# Designing a nanobody against a methyltransferase domain protein

The target is the methyltransferase type 11 domain-containing protein from Candidatus Acetothermia bacterium.

Target sequence: MSYYGRASARLYSLLIDPLLRKLRERITSLCIAEGVTAALDIACATGAQCRSLHSAGIRSTGIDLAPEMIAAARRISPPEIEYLIGSALELPFPDGTFPGAILSLCLHEHPFIEQDRMVAEAVRVTRPGGAVIVAEYSPPRRPRPEWWLINAIERVAGKEHFRNFRKFVRAGGIVRFEPLLPSIGRRVPIFGGGVTILVARVPKRAA

Starting nanobody, numbered sequentially along the chain: DVQLQASGGGSVQAGGSLRLSCVASQNINSFAYMGWYRQVPGSQRERVALIVGRSTDYAGSVEGRFTISRDNAKNSIYLQMNNLKPEDSAVYYCRAFRDEDYWGQGTQVTVSS

Modelled complex:
Amino acid sequence: MSYYGRASARLYSLLIDPLLRKLRERITSLCIAEGVTAALDIACATGAQCRSLHSAGIRSTGIDLAPEMIAAARRISPPEIEYLIGSALELPFPDGTFPGAILSLCLHEHPFIEQDRMVAEAVRVTRPGGAVIVAEYSPPRRPRPEWWLINAIERVAGKEHFRNFRKFVRAGGIVRFEPLLPSIGRRVPIFGGGVTILVARVPKRAA
Amino acid sequence: DVQLQASGGGSVQAGGSLRLSCVASQNINSFAYMGWYRQVPGSQRERVALIVGRSTDYAGSVEGRFTISRDNAKNSIYLQMNNLKPEDSAVYYCRAFRDEDYWGQGTQVTVSS
Repeated sequence: MSYYGRASARLYSLLIDPLLRKLRERITSLCIAEGVTAALDIACATGAQCRSLHSAGIRSTGIDLAPEMIAAARRISPPEIEYLIGSALELPFPDGTFPGAILSLCLHEHPFIEQDRMVAEAVRVTRPGGAVIVAEYSPPRRPRPEWWLINAIERVAGKEHFRNFRKFVRAGGIVRFEPLLPSIGRRVPIFGGGVTILVARVPKRAA
Repeated sequence: DVQLQASGGGSVQAGGSLRLSCVASQNINSFAYMGWYRQVPGSQRERVALIVGRSTDYAGSVEGRFTISRDNAKNSIYLQMNNLKPEDSAVYYCRAFRDEDYWGQGTQVTVSS
């Protein structure tokens, strides 16, 4: 994991950071458009998505399994953002807690059974009428430069990362989650279609 | 409308114990998380302890000395504070979050040398 050297890490940072920032900003704008007033970012790492939401006036909560990631997120984030250590496989929140829940570029790193459970948990904790936002790789039908850049990035990330990426893509990428999500209202391509953002609505409960 | 009522503060000597209580006006199972925060005048409010479902999380300065717990039947959370130190002196606030923050009124804890 730390084998890339300074030059490789610098190149990775120059290429990846702008893409991730663009993705985070797009997710935030979709939350605004969907009327999401508070959101859970699942597998939040150091909290960059939570900070983007916060800057837009959306109350944000982040959860990640890695204690060191949460410690870093707390140090560099406004105190209004709450960070929790926990597993996306069994989120420690009641059903229907959050107006919105986000899974951004975190599913492809897990076995398929865990991916399905993570999506189910995101839906479970989202309130009736709330939004579940999933961003993941979507293999384009025609190769584009952005797609080959994504492949190169994943290859540089390591053998296990690239193998998981390849398995995820062969299974259809983000399309695999469409049957697991409730009513999908938006499919938003980004990076030339190499990533798609799905915005799904949890049905309102019957009267 | 959610109301949180914090109590149990007071003055103790260093090494002593106090137990804070926070009673919610609604079922506490409906909150994403609840916790205790503290504030010294002129400083930012700081996290002391959180309870999230069955999990707990503590600030490093209080770990091993403070215990957060909940009683769903009484719609309450508690903070057991043992081996109190003068630096624990602060106003303690309980917090609950669902789709927005709810804060209780503070309760003063004063620890004398």

All structures and binding effects described here are computed predictions, not measurements.

1. Is binding lost with N29F? The binder's N29 lies in CDR1, the first binding loop, and has no assignable contacts because the starting design lacks a reliable placement on the target. No, predicted binding stays about the same. Swapping a small amide for an aromatic ring leaves the placement uncertain, and the starting design remains the baseline.

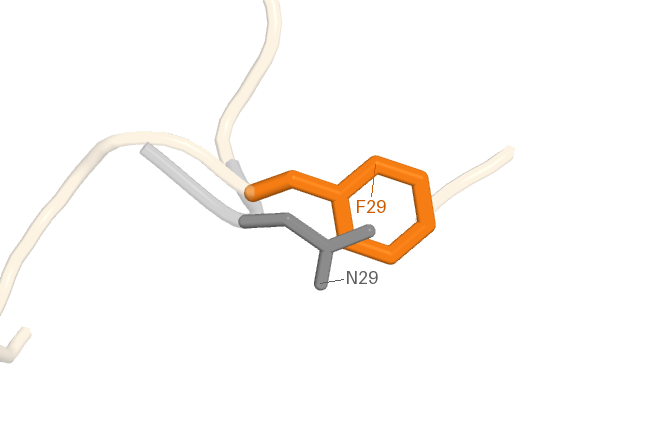
N29F is shown with the old side chain in gray and the new one in orange, with no target residue (blue in other close-ups) near enough to draw. The close-ups each come from a single predicted structure, whose polar contacts are dashed; the discussion ignores those that don't recur across predictions.

2. Is binding to the target preserved in the A32W/R95H variant? These edits put a bulky ring in CDR1 and shorten a positive side chain in CDR3, at positions with no known partners so far. No, predicted binding is reduced. The variant has no dependable contacts to explain why, and neither edit is kept.

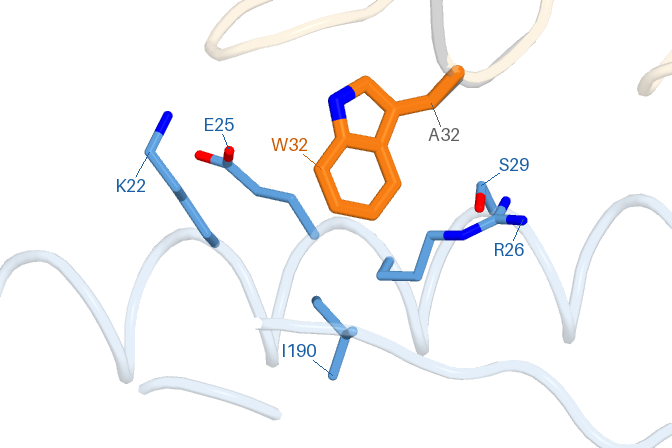
A32W is shown near target K22, E25, R26, S29 and I190, with the old binder laid onto the new pose.

3. Is a colleague right to think that L50T/V52L binds more poorly than the baseline? Both original residues are hydrophobic CDR2 side chains whose partners are unresolved. Yes, the prediction agrees with the colleague. Threonine adds polarity and leucine adds bulk, but the binder still finds no settled position. The two effects cannot be separated, and both edits are dropped.

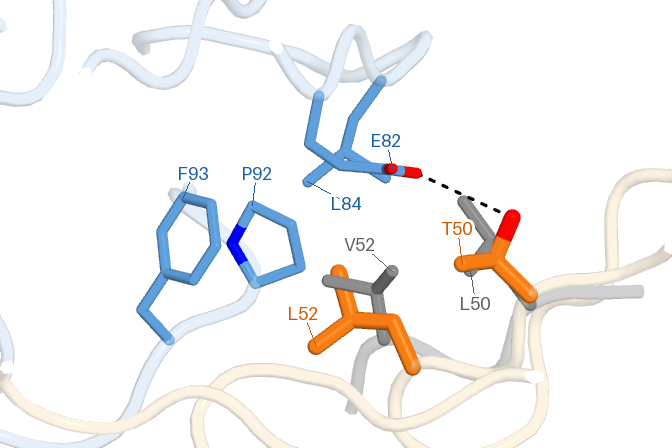
L50T and V52L are shown with target E82, L84, P92 and F93.

4. How would F31H change the binder's engagement with the target? It replaces a hydrophobic CDR1 ring, which has no established contacts, with a smaller and more polar one. It weakens predicted engagement. The modelled complex is too uncertain to supply a reason, and the baseline keeps F31.

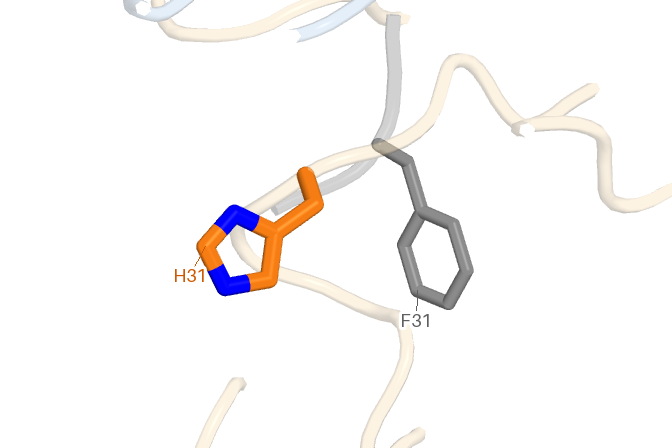
F31H is shown with no target residue close enough to draw.

5. Is binding lost with A32F/D57E? The first edit adds a ring in CDR1 and the second lengthens an acidic side chain in CDR2, and neither old residue has a clear partner yet. Yes, computed binding declines. The variant's placement is also unreliable, so the cause stays open and the baseline stands.

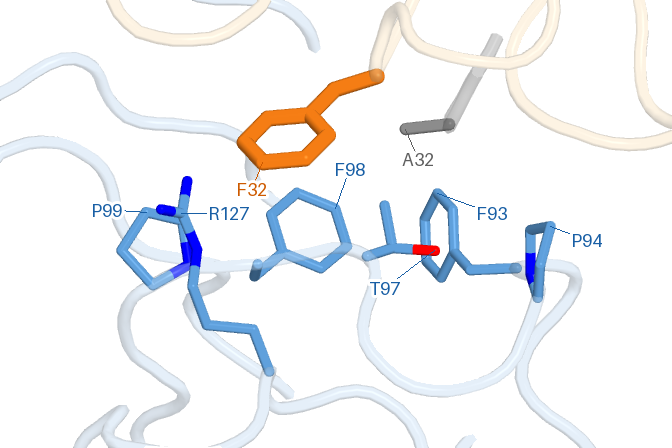
A32F is shown with target F93, P94, T97, F98, P99 and R127.

6. Is binding preserved in the G53P/F97R variant? Proline restricts the backbone at a flexible CDR2 glycine, while arginine puts a charge in place of a CDR3 ring. What the old residues touch is unknown. No, binding is predicted to fall. No trustworthy interface emerges to show which edit matters, and both are set aside.

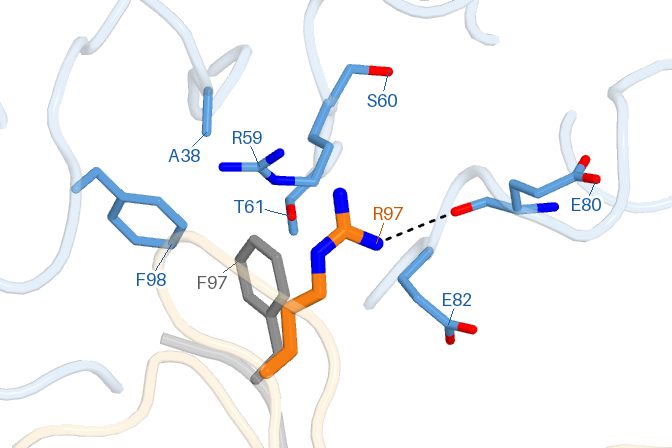
F97R is shown with target A38, R59, T61, E80, E82 and F98.

7. Is it true, as a colleague suspects, that Y33H/D101E binds more poorly than the baseline? The edits shrink a CDR1 ring and extend a CDR3 acid, neither of which can yet be placed against the target. Yes, modelled binding is weaker. Even these chemically modest swaps carry a cost together, though no reliable contacts explain it, and neither is retained.

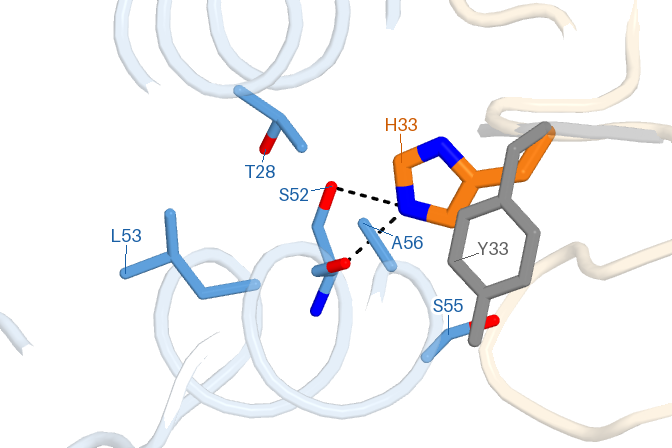
Y33H is shown near target T28, S52, L53, S55 and A56, with the old binder laid onto the new pose.

8. How would A32P/D57E change engagement with the target? Here the longer CDR2 acid is paired with a rigid proline in CDR1, again at positions without defined contacts. It weakens engagement in the prediction, and the placement stays unresolved. Both variants containing D57E fare worse, but each also alters binder position 32, so the glutamate cannot be blamed alone. The starting design is still the baseline.

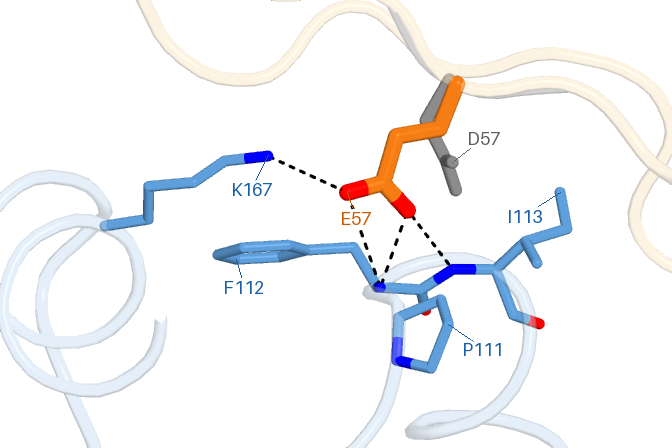
D57E is shown near target P111, F112, I113 and K167, with the old binder laid onto the new pose.

9. Is binding lost with V52Y? A short, branched CDR2 side chain with no assigned partner becomes a large ring bearing a hydroxyl. No, predicted binding improves greatly, and the binder now takes a well-defined position. Its Y52 rests against target L84, I85 and P92 and forms a hydrogen bond to the backbone of I85. The ring probably covers this hydrophobic patch better than valine can, while the hydrogen bond helps fix its orientation. V52Y joins the baseline.

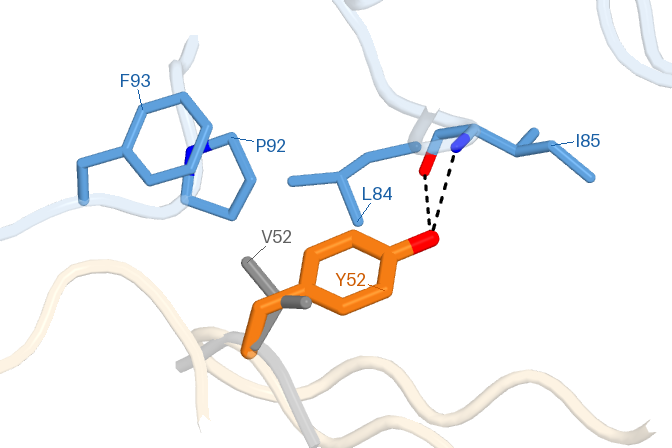
V52Y is shown with target L84, I85, P92 and F93.

10. Is binding preserved when R98P is added? In the baseline, this CDR3 arginine only grazes target T97. No, predicted binding is sharply reduced. Proline makes the same slight contact, but the loop's other interactions shift. Binder D101 loses its salt bridge to target R59, which instead meets binder E100 and the backbone of binder D99. Binder R95 escapes the like charge of target R59 and gains a hydrogen bond to the backbone of target E80. Proline may force a loop shape whose gains fail to repay the lost salt bridge, and the edit is discarded.

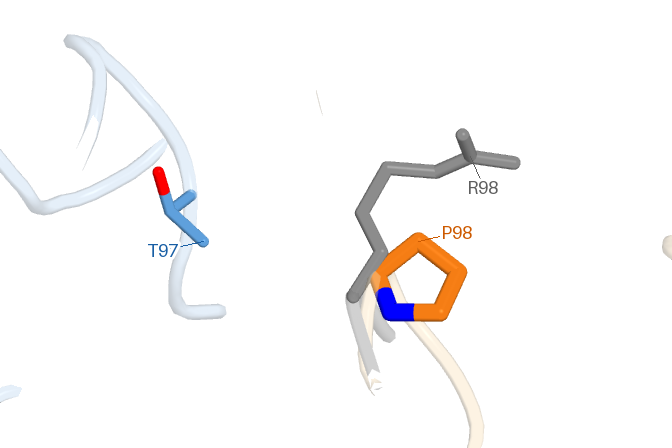
R98P is shown beside target T97.

11. Would a colleague be right to expect poorer binding from F31I/A32G? In CDR1, F31 only brushes target P94, while A32 sits against target F93 and F98. No, this variant is predicted to bind more strongly. Binder I31 still brushes target P94, and G32 only skims target P92, F93, P94 and T97. However, binder Y33 now presses against target F93 and F98, and binder F97 gains contact with target T97. Trimming the loop may let these rings settle closer, although neither edit can take the credit alone. Both enter the baseline.

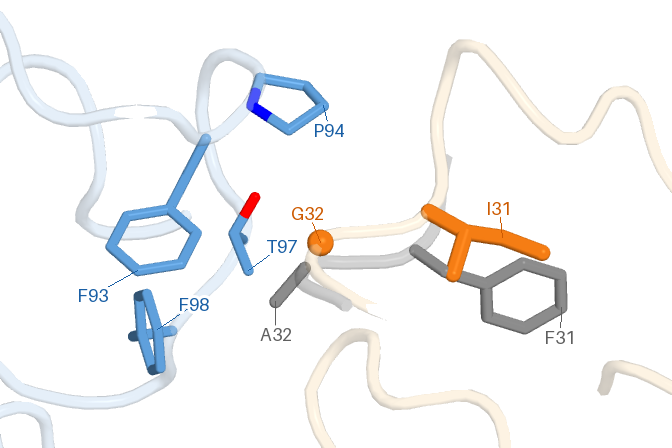
F31I and A32G are shown with target F93, P94, T97 and F98.

12. How would Y52N change the binder's engagement? This CDR2 tyrosine covers target L84, I85 and P92 and hydrogen-bonds to the I85 backbone. It weakens predicted engagement severely, and the binder no longer has a dependable placement. Asparagine can form hydrogen bonds too, so tyrosine's reach and broad ring are likely what it lacks. The baseline keeps Y52.

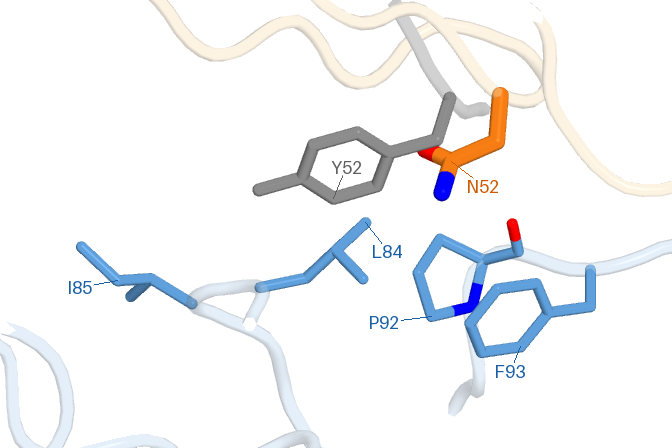
Y52N is shown with target L84, I85, P92 and F93.

13. Is binding lost with D57N/D99G? In CDR2, D57 forms a salt bridge with target R74. In CDR3, D99 lies against target P99 and R127, forms a salt bridge with R127, and shares a backbone-to-backbone hydrogen bond with target T97. Yes, computed binding declines steeply. Binder N57 hydrogen-bonds to target R74 and binder G99 keeps the backbone bond, but both salt bridges and the packing at position 99 disappear. Binder Y33 also leaves target F98, and binder R98 loses a hydrogen bond to the backbone of target D95. Removing two charge pairs plausibly drives the decline, though each edit's share is unknown. Neither is kept.

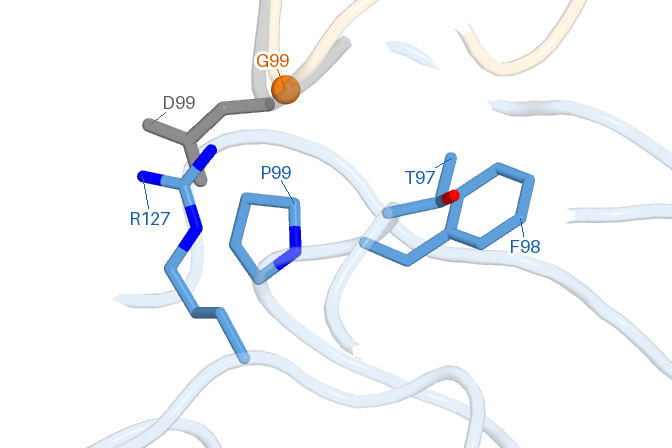
D99G is shown with target T97, F98, P99 and R127.

14. Is binding preserved with D57S alone? The CDR2 aspartate that pairs with target R74 becomes a short, neutral serine. No, predicted binding is greatly reduced, and the binder's position becomes uncertain. Because this edit stands alone, it shows that position 57 matters to the prediction, probably through its negative charge. D57 stays in the baseline.

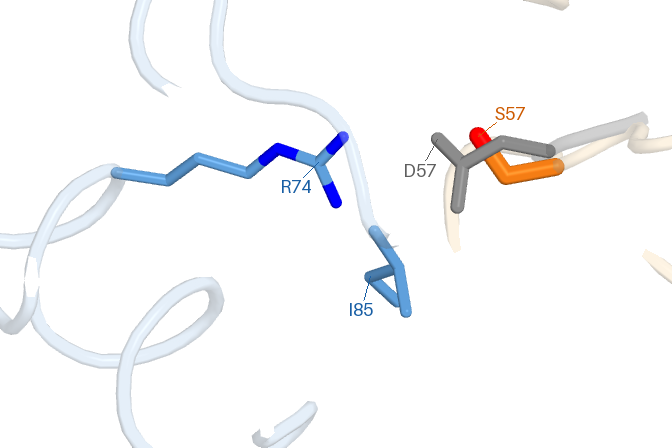
D57S is shown near target R74 and I85, with the variant laid onto the earlier design's pose.

15. Is it true, as a colleague thinks, that F97W binds more poorly than the baseline? This CDR3 phenylalanine nestles against target A38, T97 and F98. Yes, modelled binding is far weaker. Tryptophan still meets target A38 and F98 but trades T97 for R59. Binder Y33 loses its contacts with target F93 and F98, and binder R98 loses its bond to the backbone of target D95. The larger ring seems to disturb the fit of its neighbors, and the edit is dropped.

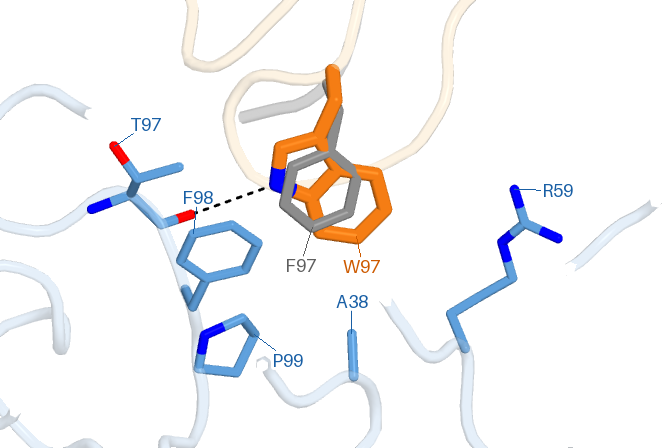
F97W is shown with target A38, R59, T97, F98 and P99.

The best design overall is F31I/A32G/V52Y, from trial 11. It is predicted to bind far better than the starting nanobody, and its interface is modelled with confidence.

Final sequence: DVQLQASGGGSVQAGGSLRLSCVASQNINSIGYMGWYRQVPGSQRERVALIYGRSTDYAGSVEGRFTISRDNAKNSIYLQMNNLKPEDSAVYYCRAFRDEDYWGQGTQVTVSS

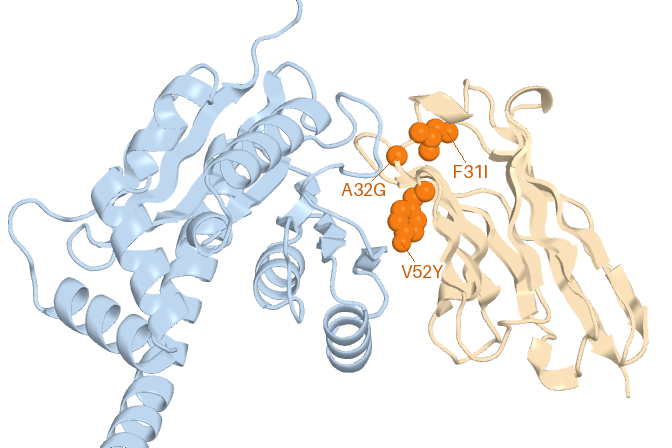
The whole final complex is shown with the target in pale blue, the binder in pale orange and the side chains changed by F31I/A32G/V52Y as orange spheres.

Against this target, the predictions favor a cluster of aromatic side chains supported by charge pairs. Binder position 52 does best with tyrosine, which covers target L84, I85 and P92 and reaches the I85 backbone. Position 97 suits phenylalanine against target A38, T97 and F98. Binder Y33 hydrogen-bonds to target T61 and lies against E82 and L84, and it also reaches target F93 and F98 when preceded by the smaller I31/G32 pair.

Around those rings, the predictions favor acids facing the target's arginines: binder D57 with R74, D99 with R127, and D101 with R59. Target E82 accepts a salt bridge from binder R95 and a hydrogen bond from framework Y37, though no trial isolates either contact. Binder R47 and R95 sit near the like charges of target R74 and R59, respectively, and the value of relieving that repulsion is unresolved.

The predictions argue against a small polar residue at binder position 52, removing the charge at 57 alone or together with 99, and enlarging 97 to tryptophan. They also disfavor proline at 98, where a residue with little direct packing appears to matter for the shape of the whole loop.